Nanobody variants against MJ0365

An aspartate in a helix, with a lysine one turn away, marks the site addressed here on MJ0365, an uncharacterized protein from Methanocaldococcus jannaschii. The structures and binding effects that follow are computed, and only experiments could confirm them.

Target sequence: MAKAIIDIETTGLNPMEHRIVAIGVKLGDRDIILMDESEYYLLVNFWDTVEKEGIEKIIGFNIDFDWQFLKLRSLYHRLKIKHFRKYQGRVDLRQILNGSGGQYRKGTKLVDYCRFLGIDVPEDDANGSEIPELWEKFEEEGDEEAKRKICEHLKRDLERTWELYKILVDCGLIEE

Starting nanobody: DVQLVESGGGLVQPGGSLRLSCAASGFTSDDYVVGWFRQAPGKEREFIGAIFLSTNITYYEVSEKGRFTISRDNSKNTLYLQMNSLRPEDTAVYYCAARQRYDIFKDWKYWGQGTLVTVSS

Predicted starting complex, target first:
Amino acid sequence: MAKAIIDIETTGLNPMEHRIVAIGVKLGDRDIILMDESEYYLLVNFWDTVEKEGIEKIIGFNIDFDWQFLKLRSLYHRLKIKHFRKYQGRVDLRQILNGSGGQYRKGTKLVDYCRFLGIDVPEDDANGSEIPELWEKFEEEGDEEAKRKICEHLKRDLERTWELYKILVDCGLIEE
Amino acid sequence: DVQLVESGGGLVQPGGSLRLSCAASGFTSDDYVVGWFRQAPGKEREFIGAIFLSTNITYYEVSEKGRFTISRDNSKNTLYLQMNSLRPEDTAVYYCAARQRYDIFKDWKYWGQGTLVTVSS
Repeated sequence: MAKAIIDIETTGLNPMEHRIVAIGVKLGDRDIILMDESEYYLLVNFWDTVEKEGIEKIIGFNIDFDWQFLKLRSLYHRLKIKHFRKYQGRVDLRQILNGSGGQYRKGTKLVDYCRFLGIDVPEDDANGSEIPELWEKFEEEGDEEAKRKICEHLKRDLERTWELYKILVDCGLIEE
Repeated sequence: DVQLVESGGGLVQPGGSLRLSCAASGFTSDDYVVGWFRQAPGKEREFIGAIFLSTNITYYEVSEKGRFTISRDNSKNTLYLQMNSLRPEDTAVYYCAARQRYDIFKDWKYWGQGTLVTVSS
């Protein structure tokens, strides 16, 4: 049974108004980056990857955001999907790290937990808010450097999420 | 080394049908996408559709869906483009091409030499 770290890049926050432009899939030490001008082809390739690799569990920081996009955009394209059920098929690191009763500060980001736990966060990273502009440069101007920057951002976030996941397993906050 | 050879081109009347073949060899894994392109005189090369070798899932450019069908004979490593209801506007050199599945830059690295399809009375 395989589990994968998942991270997506989108043109915005609402899947009914925006689309997925890239999907990162981390399987242990292997990174698969999916990126395409056609959201339909991107999603076809993603769901085939899920089947080919036998992915039964997806892990992410705020994975419910990614799942909502994957689900609704796939529905829009009339694609068959694999249902990653909560807890059995999805592990949300942000939910695990959030406290109850106000001990948790709203809006704490992956990079904040990474800094707290000593996971490397280089200062020159593109951040997620820059992705729509980078994608626009690629689509309108053929700027392949913008595509490379998105790919590198995804790879860094996949690695960070994987490192955080390992710490949570080692500390007993996640049972495997 | 990956090699692709197209065949089956020729002269066909409007409304006719034609099946193109792509003989493919040299794949070291099933992590390839094989596609069909065409290039009409004076125009840029145009994507028609593709097939994932790993699952035989096909993908078509929206404008071509319904008239053209991509299929594969797994036993012979041959891919087909079935073209129906042909029009003079379909006159072009048709190419078979391949790329690695996870190449985000979509570098169609391997190309056949092309086969000419002429749709004319």

Residues are numbered sequentially along each chain, not by an antibody scheme. All three binding loops of the starting nanobody reach the target. In CDR1, Asp30 and Asp31 form salt bridges with target Lys52. In CDR2, Ser54, Thr55 and Ile57 gather around that helical aspartate, target Asp48, while Phe52 and Tyr59 lie further along the helix. CDR3 touches the helix, a neighboring strand and the region around target Lys147. Each variant is compared with the reference, the best design so far, which is initially this nanobody.

What happens when Asp31→Gln in CDR1 is combined with Ile104→Asp and Phe105→Thr in CDR3? The variant is predicted to bind far worse. In the reference, Asp31 pairs with target Lys52, Ile104 rests against target Ile33, Met35, Lys147 and Cys151, and Phe105 against target Glu144 and Lys147. The variant cannot be placed reliably, so its contacts are unknown, and no single mutation can be blamed.

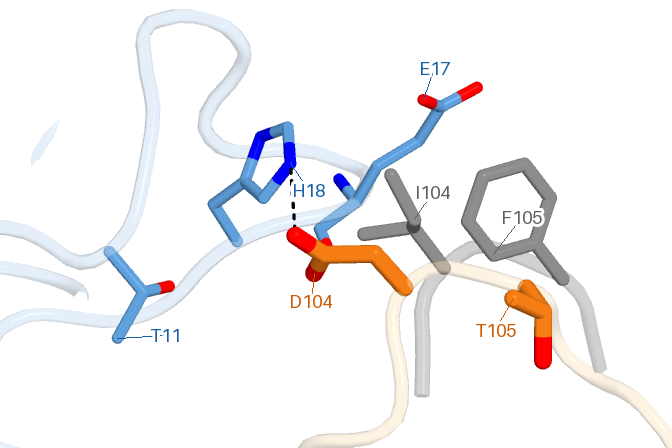
Ile104→Asp and Phe105→Thr, with the old binder laid onto the new pose, old side chains in gray, new ones in orange, and target Thr11, Glu17 and His18 in blue. Only one of the repeated predictions is pictured each time, with dashes for its possible hydrogen bonds; only those that persist from model to model count as bonds in the text.

How does the nanobody fare with Tyr59→Val in CDR2 plus Arg99→Val and Lys106→Ala in CDR3? It is a far poorer predicted binder, with no dependable bound structure. Small nonpolar side chains replace a ring that lies against target Tyr40 and Tyr41, a lysine paired with target Asp36, and an arginine with no stable target contact. This variant cannot separate their effects.

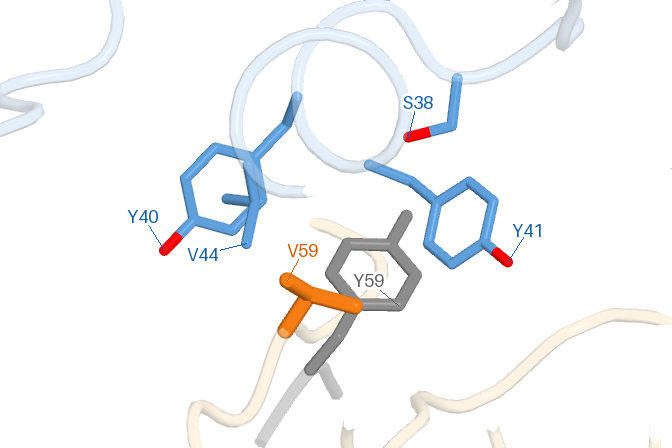
Tyr59→Val beside target Ser38, Tyr40, Tyr41 and Val44.

What does Tyr59→Val do alone? Predicted binding is about the same, and the reference stays. Valine keeps the contacts with target Tyr40 and Tyr41 and adds target Val44, which binder Phe52 no longer touches. A smaller hydrophobic side chain seems sufficient here, which points to the CDR3 mutations in the previous variant's loss.

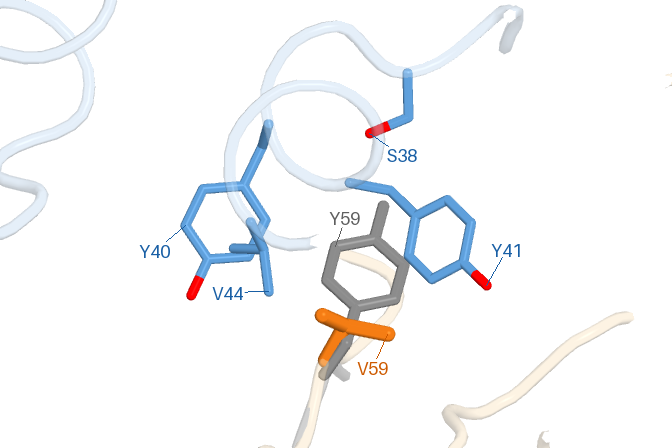
Tyr59→Val with target Tyr40, Tyr41 and Val44.

How does Tyr102→Phe in CDR3 compare? It is probably a poorer predicted binder. The ring still lies against target Ile32 and Leu34, but without its hydroxyl it cannot hydrogen bond to target Thr49. Binder Asp31 also loses its salt bridge to target Lys52, and binder Ser54 trades its bond to target Asp48 for a backbone bond with Lys52. Any cost may be spread across these changes.

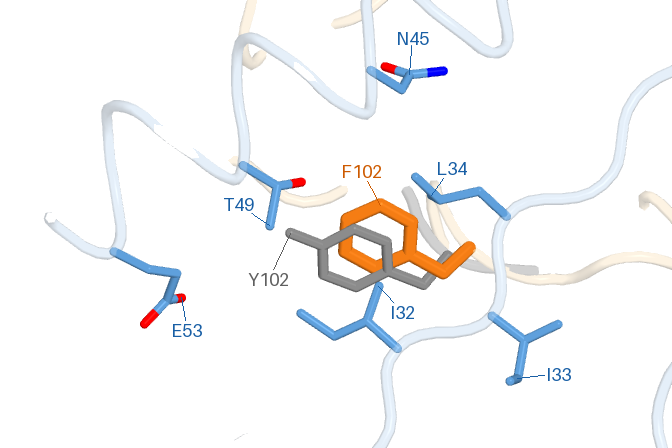
Tyr102→Phe near target Ile32, Leu34 and Thr49.

What follows from Tyr102→Gly with Lys106→Asp, both in CDR3? This pair is predicted to bind far worse, and the complex is too uncertain to interpret. Glycine removes the ring that covers target Ile32 and Leu34, while aspartate reverses the charge that pairs with target Asp36. Lost packing and charge repulsion are both plausible causes.

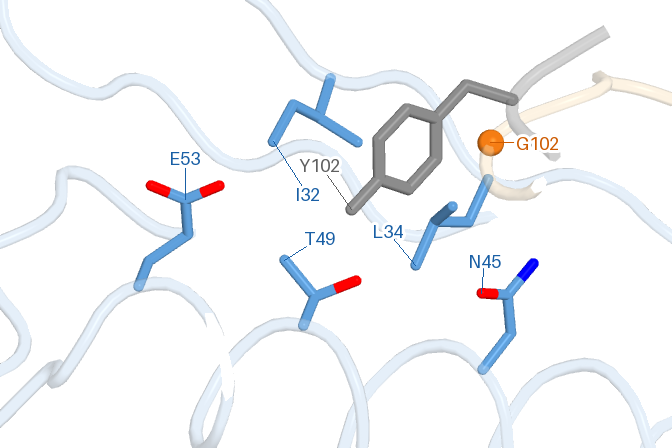
Tyr102→Gly near target Ile32, Leu34 and Thr49.

What is the effect of Arg101→Ser in CDR3? Predicted binding hardly changes. Arginine hydrogen bonds to target Asn45 and Thr49 and pairs with Asp48, but also sits near the target's positive Lys52. Serine only grazes Asn45 and Lys52. Relief of that repulsion, with a new bond from binder Arg99 to target Asn45, may offset what is lost.

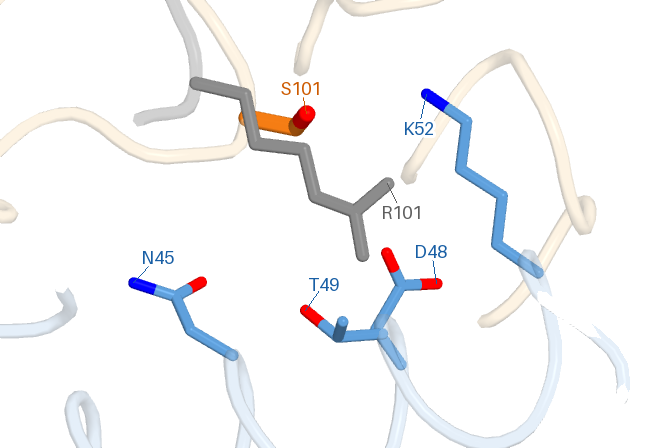
Arg101→Ser among target Asn45, Asp48, Thr49 and Lys52.

And Arg99→Val in CDR3, by itself? The variant is predicted to bind far worse and has no reliable placement. Contacts do not explain this, since Arg99 has no lasting hold on the target in the reference. It may influence the loop's shape in a way that short, branched valine cannot match.

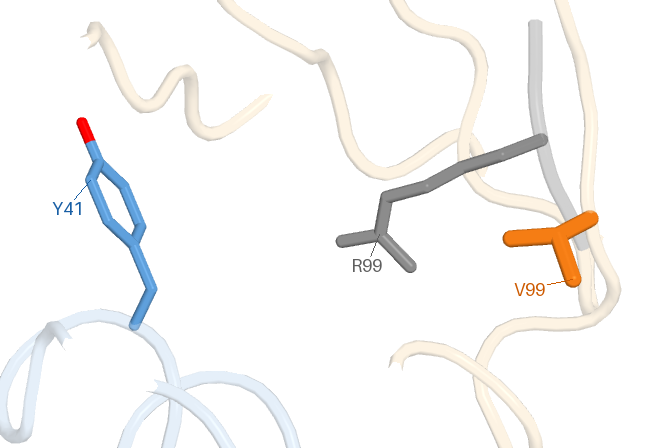
Arg99→Val with target Tyr41.

What does Ser54→Lys in CDR2 bring? It gives a far poorer predicted binder, whose position on the target is unresolved. Serine's small hydroxyl hydrogen bonds to target Asp48. Lysine could in principle pair with that acid, but it may be too long for the space or be repelled by target Lys52.

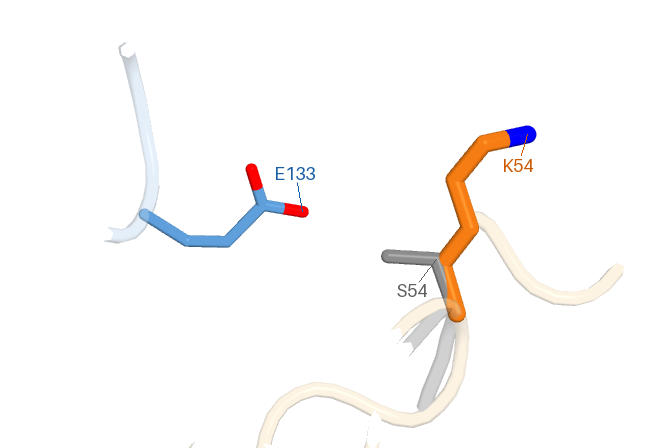
Ser54→Lys, with the old binder laid onto the new pose and target Glu133 drawn.

How do Arg101→Lys and Phe105→Tyr act together in CDR3? The variant is predicted to bind far better and becomes the reference, carrying both mutations forward. Lys101 keeps the salt bridge to target Asp48, makes backbone hydrogen bonds with target Tyr41 and Asn45, and avoids arginine's close approach to target Lys52. Tyr105 stays against target Lys147 but leaves Glu144, and binder Arg99 replaces Lys106 as the partner of target Asp36. The loop may sit more comfortably, though neither mutation can take the credit alone.

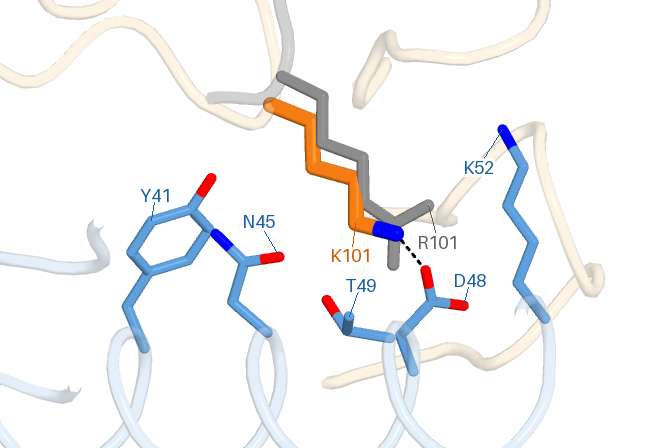
Arg101→Lys among target Tyr41, Asn45, Asp48 and Lys52.

What comes of Arg99→Leu, Lys101→Arg and Ile104→Asn in CDR3? The result is a comparable predicted binder, and the reference is kept. Leu99 still touches target Tyr41 but cannot pair with Asp36. Arg101 bonds to target Thr49 and again approaches Lys52. Asn104 exchanges contacts with target Met35, Lys147 and Cys151 for a hydrogen bond to Glu37. In this combination, at least, position 99 can do without a charge.

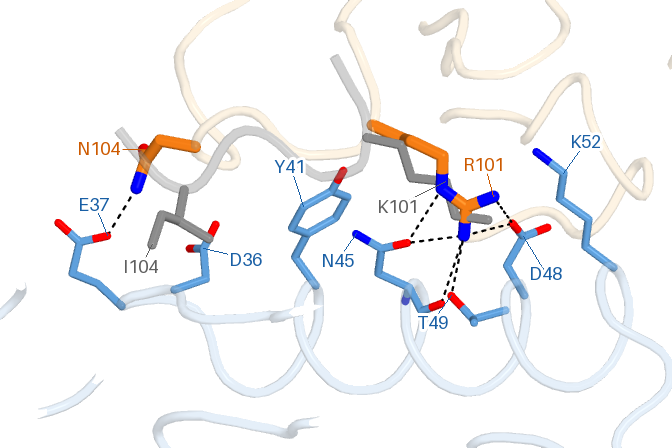
Lys101→Arg and Ile104→Asn with target Glu37, Asn45, Asp48 and Lys52.

Where does Asp103→Arg in CDR3 leave the design? It is predicted to bind far worse, with no trustworthy arrangement of the complex. Asp103 makes no consistent target contact, so the interface offers no direct explanation. The aspartate may stabilize a loop already rich in positive residues.

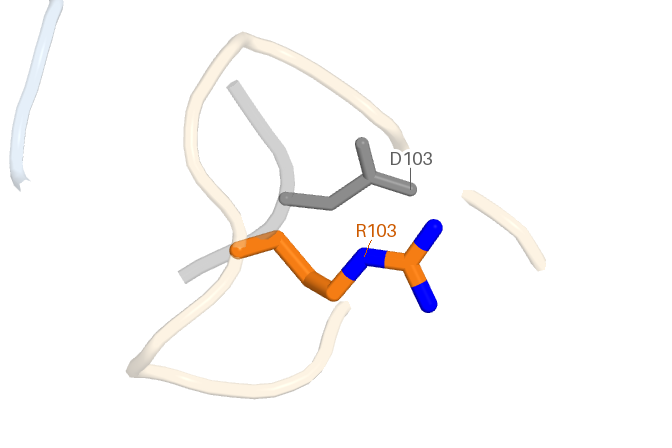
Asp103→Arg, with no target residue close enough to be drawn.

How does Ile57→Arg in CDR2 perform? It is a poorer predicted binder. Isoleucine simply leans on target Asp48, whereas arginine also reaches target Val44 and Trp47 and forms salt bridges with Asp48 and Glu51. Elsewhere, however, binder Asp31 switches from target Lys52 to target Arg30, binder Arg99 loses target Asp36, and binder Lys101 loses its backbone bond with target Tyr41. The local gains appear to come at the expense of the wider interface.

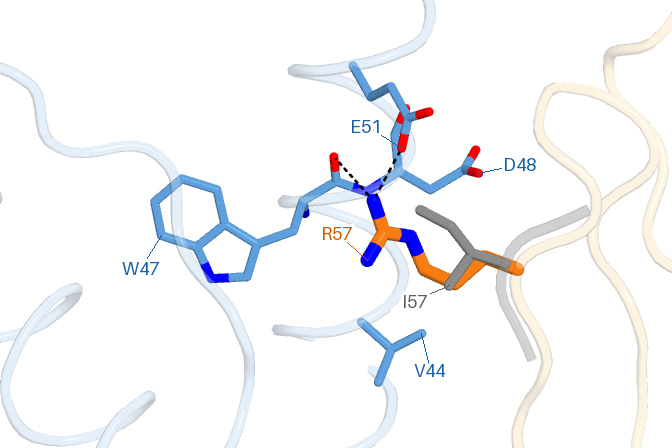
Ile57→Arg beside target Val44, Trp47, Asp48 and Glu51.

What happens with Thr55→Ala in CDR2? The variant is predicted to bind far worse. Threonine hydrogen bonds to target Asp48 and fits against Asp48, Glu51 and Lys52. Alanine, lacking the hydroxyl and a methyl group, touches only Asp48 and bonds through the backbone. Binder Phe52 and Ile57 also lose contact with Asp48, suggesting that threonine helps seat the whole loop.

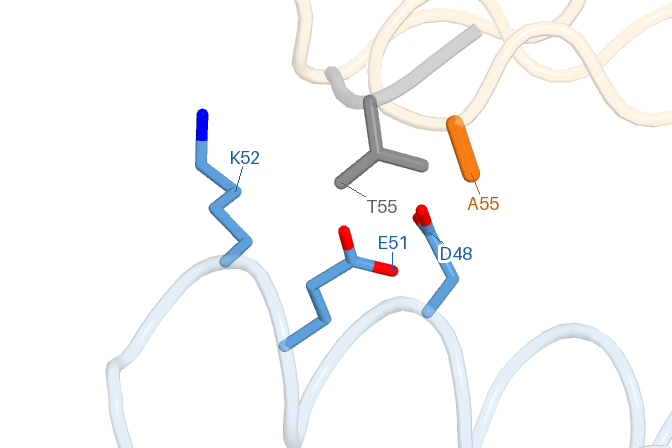
Thr55→Ala beside target Asp48, Glu51 and Lys52.

What about Phe52→Ile and Ile57→Arg in CDR2, with Arg99→His in CDR3? This combination is predicted to bind worse. Ile52 retains target Val44 and Asp48 but lacks the ring's reach to Tyr41 and Asn45. Arg57 again meets target Trp47 and Glu51, while His99 loses the arginine's contacts with target Asp36 and Tyr41. Since Ile57→Arg is unfavorable alone, the share of the other mutations is unclear.

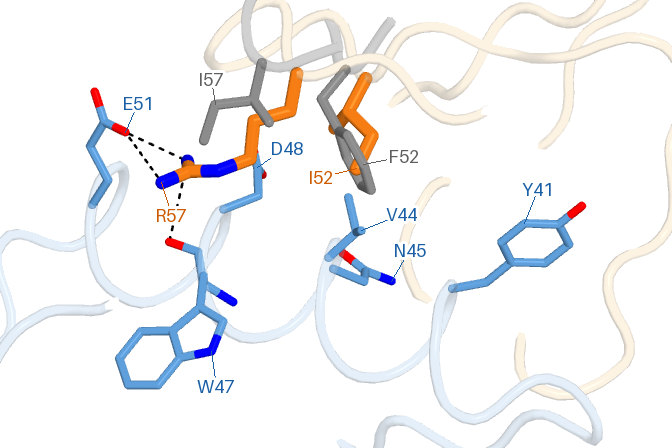
Ile57→Arg and Phe52→Ile with target Tyr41, Val44, Trp47, Asp48 and Glu51.

How does Asp30→Lys in CDR1 combine with Thr55→His in CDR2? Together they make a far poorer predicted binder. The charge reversal removes a salt bridge to target Lys52. His55 gives up threonine's hydrogen bond to target Asp48 and its contacts with Glu51 and Lys52, meeting Val44 and Asn45 instead. Binder Phe52 loses much of its packing, perhaps displaced by the bulkier histidine.

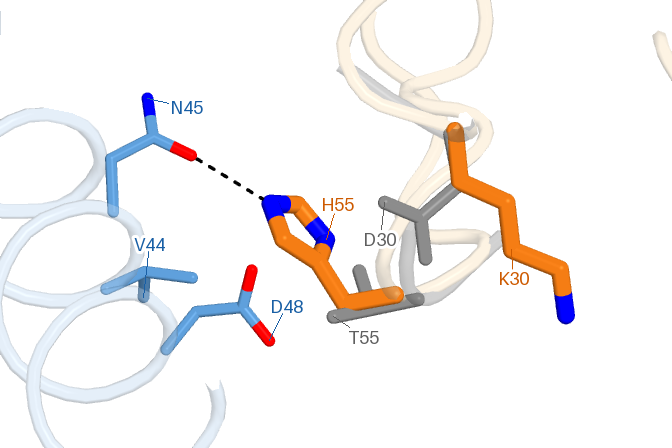
Thr55→His and Asp30→Lys, with the old binder laid onto the new pose and target Val44, Asn45 and Asp48 drawn.

What results from Arg99→Lys, Ile104→Gly and Tyr105→Arg in CDR3? The variant is a better predicted binder, and all three mutations pass into the new reference. Gly104 gives up the contacts with target Met35, Lys147 and Cys151. Residue 105 moves from target Lys147 to Asp36, Ser38 and Tyr41, taking over the Asp36 salt bridge from binder position 99, where lysine now hydrogen bonds to target Tyr41. Glycine's flexibility may permit this rearrangement, but its effect is not isolated.

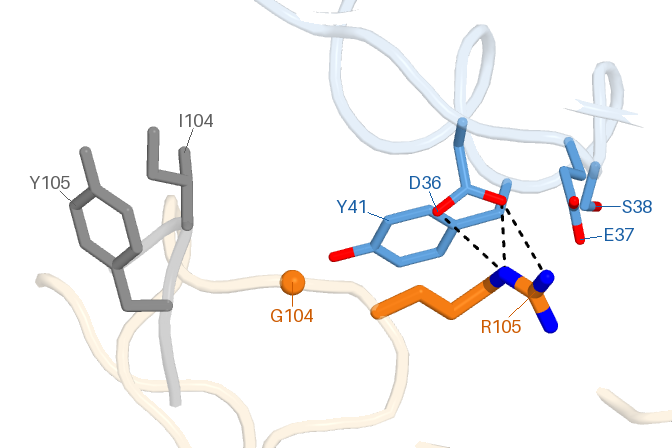
Tyr105→Arg and Ile104→Gly, with the old binder laid onto the new pose and target Asp36, Glu37, Ser38 and Tyr41 drawn.

What does Lys99→Arg do in this CDR3? It is predicted to bind about equally well, so lysine stays. Both long, positive side chains hydrogen bond to target Tyr41, and they seem interchangeable here despite some shifting of contacts in CDR1 and CDR2.

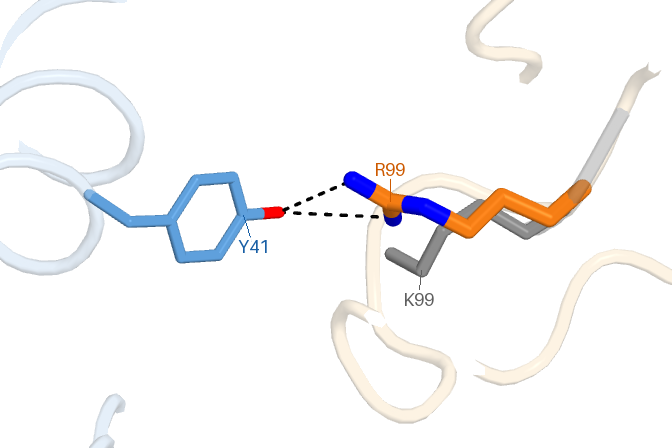
Lys99→Arg with target Tyr41.

How does Arg105→Tyr in CDR3 compare? It is predicted to bind better and becomes the reference. Tyrosine lies against the same target Asp36, Ser38 and Tyr41, with a backbone hydrogen bond to Asp36 replacing the salt bridge. Binder Phe52 and Lys101 regain contacts with target Tyr41, although binder Tyr102 loses its bond to target Thr49. This single mutation suggests that the patch suits an aromatic ring better than a positive charge.

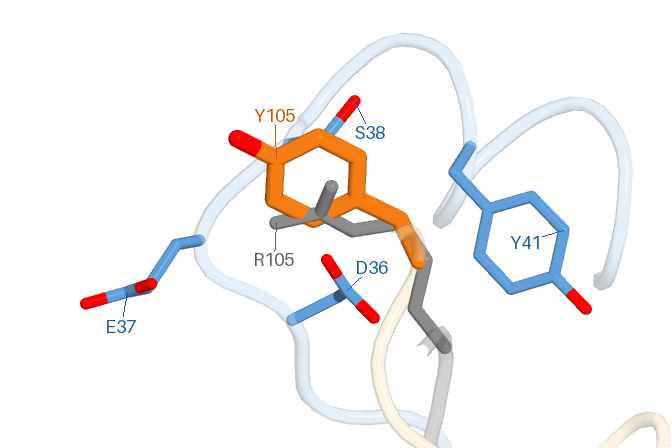
Arg105→Tyr beside target Asp36, Glu37, Ser38 and Tyr41.

That variant is the best overall. It differs from the start by Arg99→Lys, Arg101→Lys, Ile104→Gly and Phe105→Tyr, is predicted to bind far better, and has a confidently modelled interface.

Final nanobody: DVQLVESGGGLVQPGGSLRLSCAASGFTSDDYVVGWFRQAPGKEREFIGAIFLSTNITYYEVSEKGRFTISRDNSKNTLYLQMNSLRPEDTAVYYCAAKQKYDGYKDWKYWGQGTLVTVSS

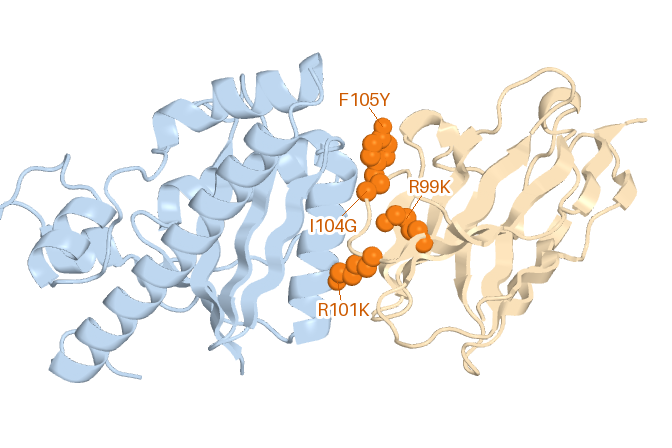
The whole final complex, with the target in pale blue, the binder in pale orange and the side chains that differ from the start as orange spheres.

The predictions favor a binder that follows the target helix from Tyr40 to Lys52 and covers the adjoining strand. Around target Asp48, they favor small hydroxyl-bearing side chains at binder positions 54 and 55, with hydrophobic Phe52 and Ile57 alongside and acidic residues at 30 and 31 facing target Lys52. Binder position 59 accepts tyrosine or valine. In CDR3, the preferred combination has lysine or arginine at 99, lysine at the fairly tolerant position 101, aspartate at 103 and glycine at 104. Tyrosines complete it, with binder Tyr102 over target Ile32 and Leu34 and binder Tyr105 against target Asp36, Ser38 and Tyr41.

The predictions disfavor lysine at binder position 54, alanine at 55, arginine at 57 or 103, valine at 99 and probably phenylalanine at 102. Charge reversals at 30 and 106 are suspect too, though they appear only alongside other mutations. Overall, the predictions favor preserving the fit of all three loops over adding contacts at one residue, and treating even CDR3 residues that do not touch the target with care.